Minibinder edits against a DUF2513 domain-containing protein

The starting design was a 63-residue minibinder that sat with its third strand and first helix against a DUF2513 domain-containing protein from Lactobacillales.

Target: MKLNVDCVRDLLISCEELPYDSHPTLDYFFGSDVLPNYSKEDISYSMEKLVEAGFIEFKVIRSLGGPSFDGIFLNISWKGHELLDTIRSETVWNKTKDKISNTVGSASIQIIGAVASSISTKLLGL

Starting design: MYFDARYEDGLYNVYFVKDDGSEEAVMEDLTLKMLEAVYRLLKRKYGDKYPISEEFIRIIRNQ

Structure prediction before any mutation:
């Protein structure tokens, strides 16, 4: 399944809006006002990849009826906050997507973060 | 077959208990707040198939 990078960003924003020590399931995110136009599959896949990459800490439930990704959200990791701070700006985010689209067409979350950091540095004059 | 919760070593563990008496850990090392979230998840996901034990319910409702 192809990763929806706008869903990844909006999912991180939705996680940041949660109160401290709050542990929603994936079902909460399916109904989130920040995520109105994403399929359950996009949200689930985005969460799974953010967890695998170490951006989100999530406690996975052992499935009784076959493979599925589900469980409870714990928090955003240090790496997750750094990523979100670089991609939060709509200006930076749109420039990041344009850069990737015009060069490589698609990129991993790690490469997206690196490109966004570079763009932020240029906008700040550093 | 049913879901059970047990307080073990300062935290809660959730088990799926089968009719033959065997048990599988569903999720481990939960605070009470995490356990409440797991209870709602299990009720929504499996509530029509597998009951949740009286002990699990008691812990959630402070009984």
């Amino acid at each position: 399944m192809k990763l929806n990078v706008d869903c990844v960003r909006d999912l991180l924003i939705s996680c940041e809006e949660l109160p401290y020590d709050s542990h929603p399931t994936l079902d909460y995110f399916f109904g989130s006002d920040v995520l109105p136009n994403y399929s359950k599959e996009d949200i689930s896949y985005s969460m799974e990849k953010l967890v695998e990459a170490g951006f989100i800490e999530f406690k996975v439930i052992r499935s009784l009826g076959g493979p599925s990704f589900d469980g409870i959200f714990l928090n955003i990791s240090w790496k997750g906050h750094e990523l979100l701070d670089t991609i939060r700006s709509e200006t930076v985010w749109n420039k990041t997507k344009d850069k990737i689209s015009n060069t490589v067409g698609s990129a991993s979350i790690q490469i997206i973060g690196a490109v966004a950091s570079s763009i932020s540095t240029k906008l700040l004059g550093l | 077959m049913y879901f059970d919760a047990r307080y073990e070593d300062g935290l809660y563990n959730v088990y799926f208990v089968k009719d033959d008496g065997s048990e599988e850990a569903v999720m481990e090392d939960l605070t009470l707040k995490m356990l409440e979230a797991v209870y709602r998840l299990l009720k929504r996901k499996y509530g029509d198939k597998y009951p949740i034990s009286e002990e699990f319910i008691r812990i959630i409702r402070n009984q």

The binder's third strand made backbone hydrogen bonds to target Lys59 and Arg62, and its helix lay across target His23 and Ile72. Binder Phe3, Phe16, Tyr46 and Tyr50 gathered around target Leu64. All structures and binding changes here were computed, not measured. Each mutant was made from the best design so far, called the baseline, and compared with it.

1. Glycine in place of Val38 and isoleucine in place of Leu42. Predicted outcome: a gain of affinity. Gly38 gave up most of the valine's contact with target Ile72, while Ile42 settled against target Ile61, which the leucine had only grazed. Binder Leu41 also reached Ile61, so removing bulk may have let the helix sit closer. This became the baseline.

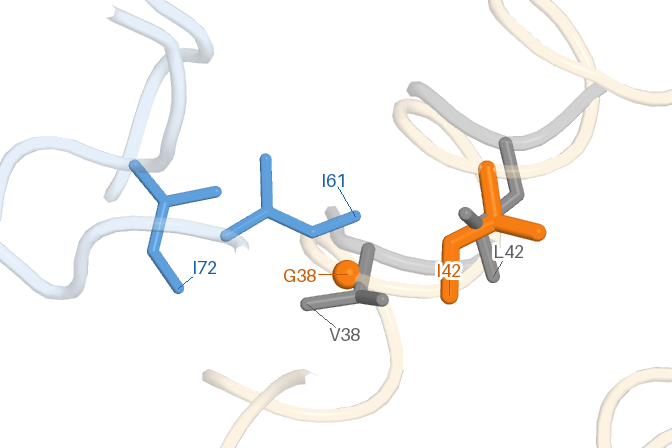
Glycine in place of Val38 and isoleucine in place of Leu42 near target Ile61 and Ile72, with old side chains gray, new ones orange and target residues blue. The close-ups each come from a single predicted structure, whose polar contacts are dashed; the text counts only contacts that most of the models share.

2. With leucine in place of Met27, serine in place of Ala37 and lysine in place of Asp48, binding was predicted to improve. Leu27 kept the methionine's contacts with target Lys59, Ile61 and Ile72. Ser37 added a hydrogen bond to the backbone of target His23, a plausible but not isolated source of the gain. Position 48 had no lasting contact either way. All three edits were carried forward.

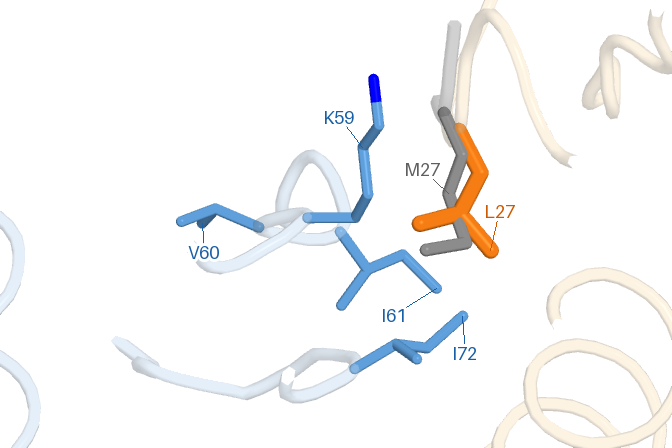
Leucine in place of Met27, beside target Lys59, Ile61 and Ile72.

3. The mutant with glycine in place of Ala25 and lysine in place of Glu28 was predicted to bind more weakly. Position 25 lost its backbone hydrogen bond to target Arg62, while Lys28 kept the one to target Lys59. Glycine may have loosened the strand, or the added positive charge may have suited this basic stretch poorly.

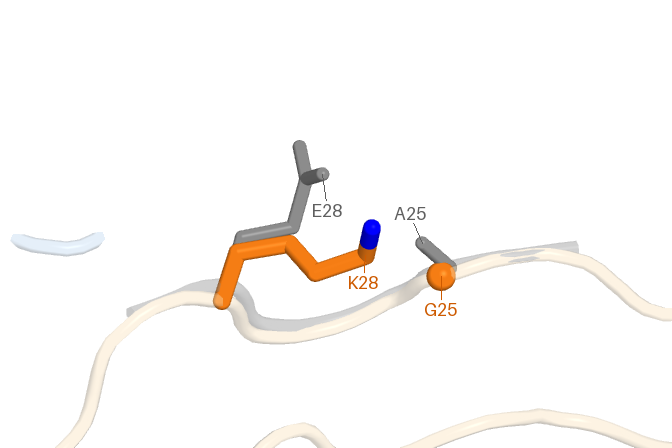
Glycine in place of Ala25 and lysine in place of Glu28, with no target residue near enough to draw.

4. Isoleucine in place of Met34, with valine in place of Ile42, probably raised affinity, going by the prediction. Ile34 kept target His23 and Leu74 and recovered a contact with Ile72, suggesting a good fit to this largely nonpolar patch. The shorter Val42 drew away from target Ile61. This became the baseline.

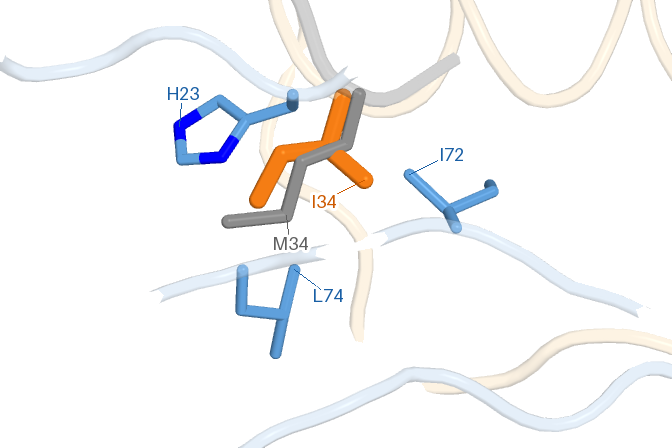
Isoleucine in place of Met34, beside target His23, Ile72 and Leu74.

5. Serine in place of Leu27 and isoleucine in place of Leu41. Predicted outcome: a large loss of affinity. The mutant could not be placed reliably on the target. Both leucines had rested on target Ile61, so shrinking one and reshaping the other may have undermined the hydrophobic core of the interface.

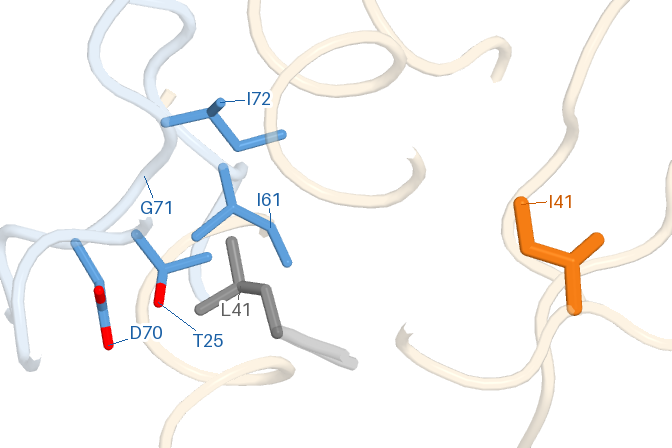
Isoleucine in place of Leu41, overlaid on the baseline's pose near target Ile61 and Gly71.

6. With glutamine in place of Asp29 and serine in place of Leu41, binding was expected to be much poorer. Position 29 only brushed target Lys59 in either form. Ser41 touched target Thr25 instead of Ile61 and Gly71, and binder Val26 also came off Ile61. The missing leucine seemed the likelier cause.

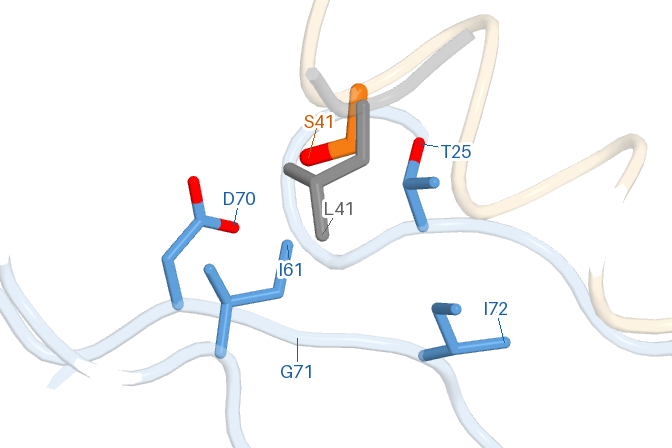
Serine in place of Leu41, near target Thr25, Ile61 and Gly71.

7. The mutant with glutamine in place of Ala25 and leucine in place of Ser37 bound far more weakly in the prediction. Gln25, like the alanine, hardly met target Arg62. Leu37 lay against target His23 and Ile72 but lost the serine's hydrogen bond. Its bulk may have propped the surfaces apart, since binder Val26 left target Ile61 and binder Leu27 left Ile72.

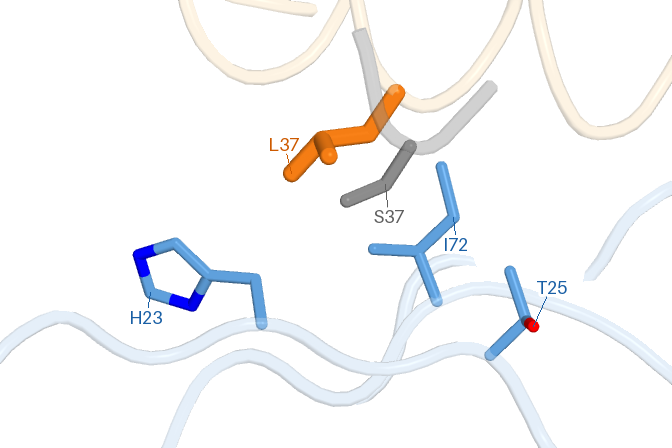
Leucine in place of Ser37, beside target His23, Thr25 and Ile72.

8. Arginine in place of Glu28, alanine in place of Asp29 and phenylalanine in place of Leu30 probably cost much of the predicted affinity. No dependable binding arrangement emerged. All three positions had bordered target Lys59, so losing two acids and adding a positive charge may have been unfavorable, as may the larger ring.

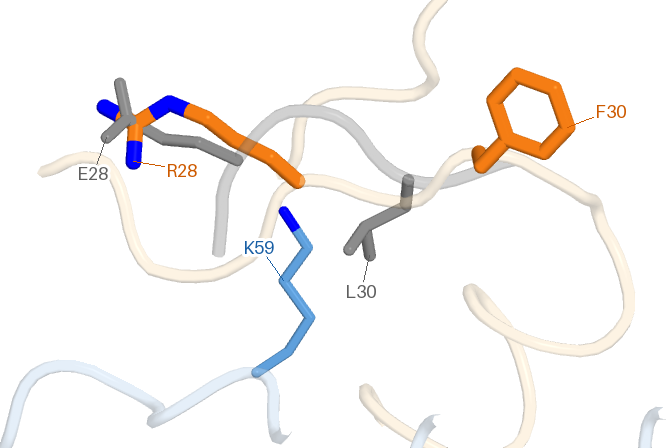
Arginine in place of Glu28 and phenylalanine in place of Leu30, overlaid on the baseline's pose beside target Lys59.

9. Methionine in place of Leu27 and glutamate in place of Ile34. Predicted outcome: a loss of affinity. Both positions lost target Ile72, though Met27 picked up target Lys59. Glu34 set a charge against target His23 and nonpolar Leu74, probably a poor match, and binder Lys33 lost its salt bridge to target Asp21.

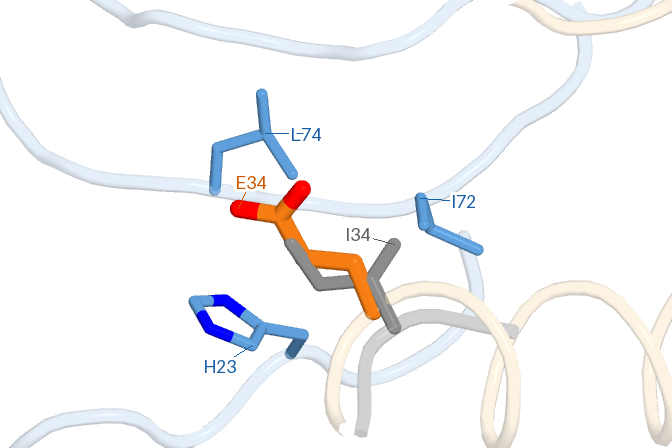
Glutamate in place of Ile34, beside target His23, Ile72 and Leu74.

10. With tryptophan in place of both Phe16 and Ala25, binding was predicted to be poorer. Trp16 still met target Leu64, and Trp25 made a backbone hydrogen bond to target Arg62. However, binder Glu24 lost its salt bridge to Arg62, and binder Val26 and Tyr50 left target Ile61 and Leu64, respectively. The large rings may have displaced their neighbors.

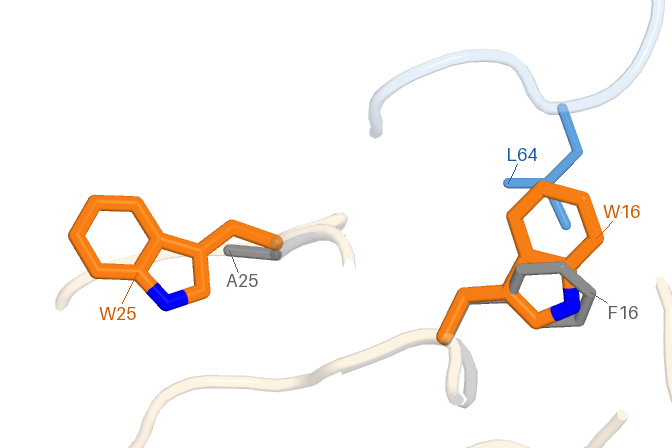
Tryptophan in place of Phe16 and Ala25, with target Leu64.

11. The mutant with lysine in place of Phe16, serine in place of Lys33 and glutamate in place of Ile34 was predicted to bind far more weakly. Ser33 hydrogen-bonded to target Asp21 but could not replace the salt bridge, and Glu34 again missed target Ile72. With Lys16 against target Leu64, charges now sat on two nonpolar patches, a likely penalty.

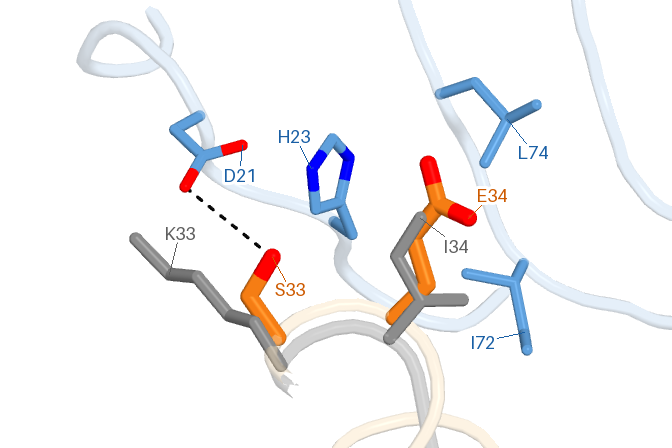
Serine in place of Lys33 and glutamate in place of Ile34, near target Asp21, His23, Ile72 and Leu74.

12. Proline in place of Glu24, with glutamine in place of Leu30, probably meant a large drop in predicted affinity. Pro24 lost the packing and salt bridge with target Arg62, and Gln30 scarcely reached target Lys59, where the leucine had rested. Proline may also have distorted the strand, as binder Val26 left target Ile61.

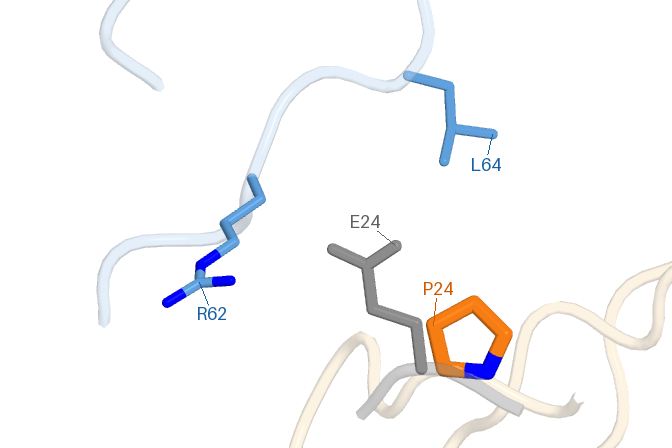
Proline in place of Glu24, near target Arg62 and Leu64.

13. Valine in place of Phe16, phenylalanine in place of Leu30 and valine in place of Gly38. Predicted outcome: a large loss of affinity. The placement was too uncertain to read contacts from. Val16 offered less surface for target Leu64, Val38 restored bulk near target Ile72, and Phe30 had also featured in mutant 8. Any of them could have contributed.

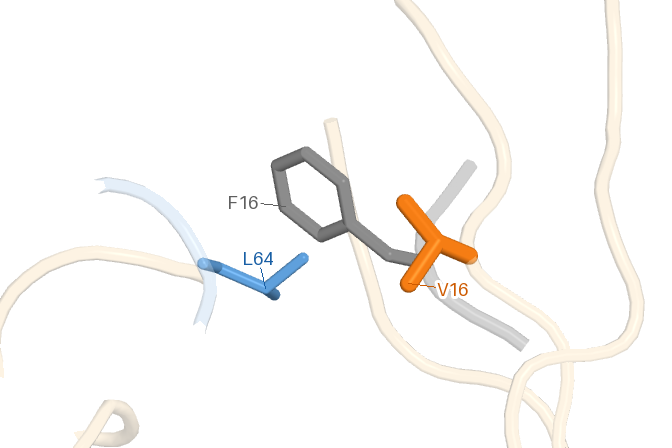
Valine in place of Phe16, beside target Leu64.

14. With arginine in place of Glu24, serine in place of Ala25 and glutamate in place of Leu41, binding was expected to be much poorer. Arg24 traded the salt bridge with target Arg62 for a hydrogen bond to the backbone of target Ser63, while Ser25 stayed peripheral. Glu41 still touched target Ile61 but came close to target Asp70, probably repelling it. Binder Arg44 lost its salt bridge to that aspartate.

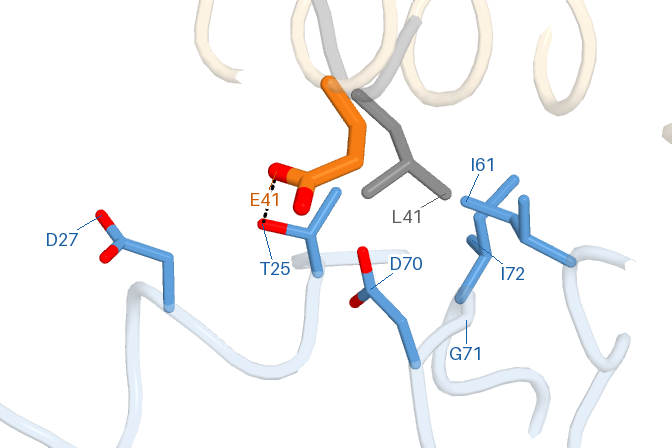
Glutamate in place of Leu41, near target Thr25, Ile61 and Asp70.

15. The mutant with tyrosine in place of Phe16 and threonine in place of Ile34 was predicted to bind about as well as the baseline. Tyr16 kept a ring on target Leu64. Thr34 held only target His23, losing Ile72 and Leu74, but binder Leu30 reached Ile72 and may have compensated. Position 34 thus seemed to tolerate a neutral polar group better than a charge. The baseline stayed unchanged.

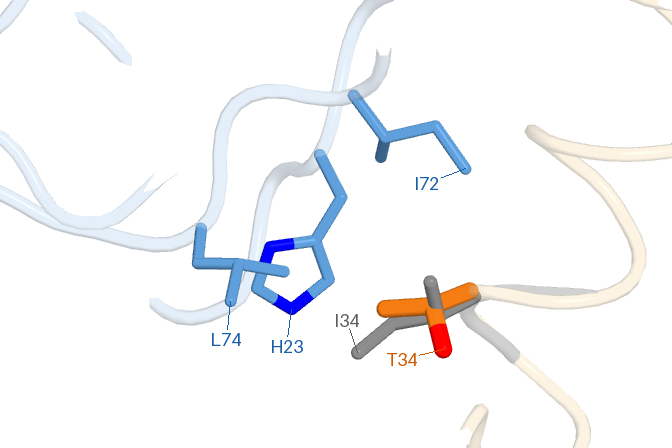
Threonine in place of Ile34, beside target His23, Ile72 and Leu74.

16. Methionine in place of Lys33, with valine in place of Leu41, probably lowered predicted affinity sharply. Met33 lay against target Asp21 and His23 without the lysine's salt bridge or hydrogen bond. Val41 kept target Ile61 but exchanged Gly71 for Thr25, suggesting that nonpolar character alone might not suffice there.

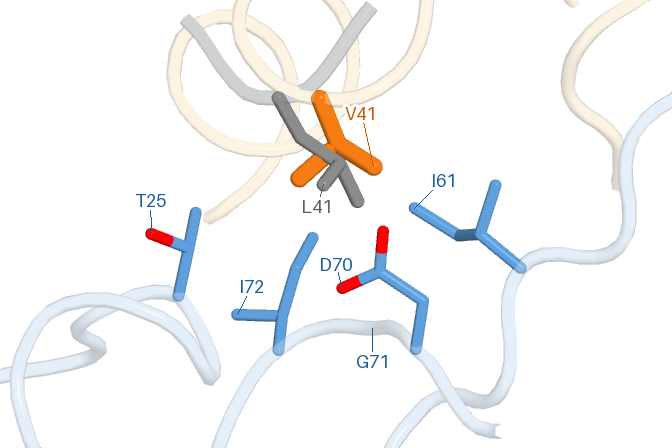
Valine in place of Leu41, near target Thr25, Ile61 and Gly71.

17. Tryptophan in place of Glu28, leucine in place of Tyr46 and phenylalanine in place of Tyr50. Predicted outcome: a large loss of affinity. Trp28 kept the backbone hydrogen bond to target Lys59. Leu46 lost the tyrosine's hydrogen bond and most of its packing with target Leu64, and Phe50 no longer held that residue. Opening the aromatic cluster was a plausible cause.

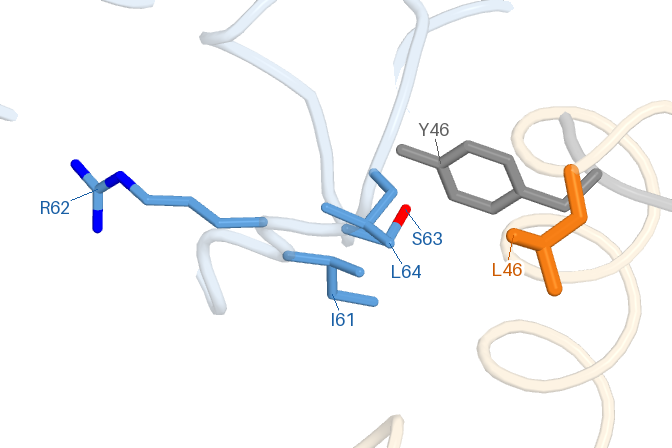
Leucine in place of Tyr46, near target Ser63 and Leu64.

18. With leucine in place of each of Phe3, Ala25 and Arg44, binding was predicted to be much poorer. Leu3 fell short of target Leu64, and Leu25 stayed marginal to target Arg62. Leu44 lost the arginine's salt bridges to target Asp27 and Asp70. Binder Lys45 picked up Asp27, apparently not enough to offset these losses.

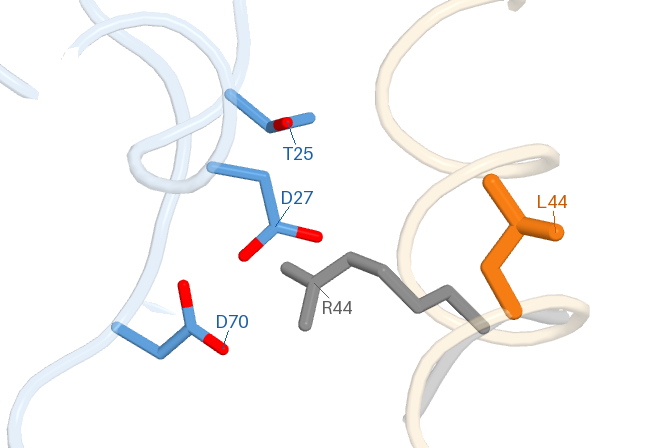
Leucine in place of Arg44, near target Asp27 and Asp70.

19. The mutant with leucine in place of Glu24 and methionine in place of Leu27 showed no real change in predicted binding. Leu24 lay against target Arg62 without a salt bridge, and Met27 kept target Ile61 but not Ile72. Binder Tyr46 also lost its hydrogen bond to target Leu64, so these interactions appeared dispensable here. The baseline was retained.

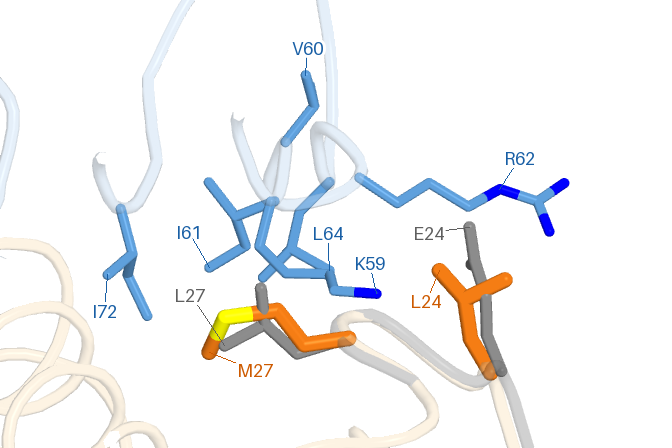
Leucine in place of Glu24 and methionine in place of Leu27, near target Ile61, Arg62 and Ile72.

The best design was mutant 4, carrying Leu27, Ile34, Ser37, Gly38, Val42 and Lys48. It had a confidently modelled interface and was predicted to bind far better than the start.

Final design: MYFDARYEDGLYNVYFVKDDGSEEAVLEDLTLKILESGYRLVKRKYGKKYPISEEFIRIIRNQ

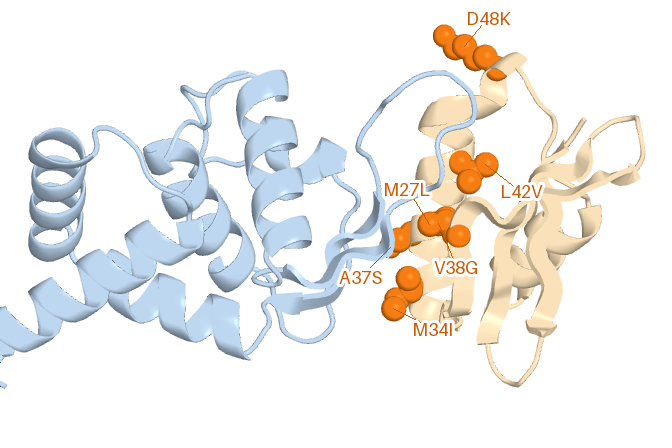
The final complex, with the target pale blue, the binder pale orange and side chains that differ from the start as orange spheres.

Edits always came in groups, so preferences at single positions remained inferences. The predictions favored a binder strand paired with target Lys59 and Arg62 through the backbones of Glu28 and Val26, with Leu30 alongside. Over target Ile61, Ile72 and Leu74 they favored Leu41, leucine or methionine at 27, and an uncharged residue such as isoleucine at 34. Small residues at 37 and 38 accompanied the gains, with Ser37 bonding to the backbone of target His23. They also favored aromatic rings at binder positions 3, 16, 46 and 50 around target Leu64, Lys33 facing target Asp21, and Arg44 and Lys45 facing target Asp27 and Asp70.

The predictions disfavored charges at binder positions 16, 34 and 41, bulk at 37, phenylalanine at 30, and proline or arginine at 24. Every mutant that replaced Ala25, Glu28, Leu30, Lys33 or Leu41 was predicted to bind more weakly than its baseline.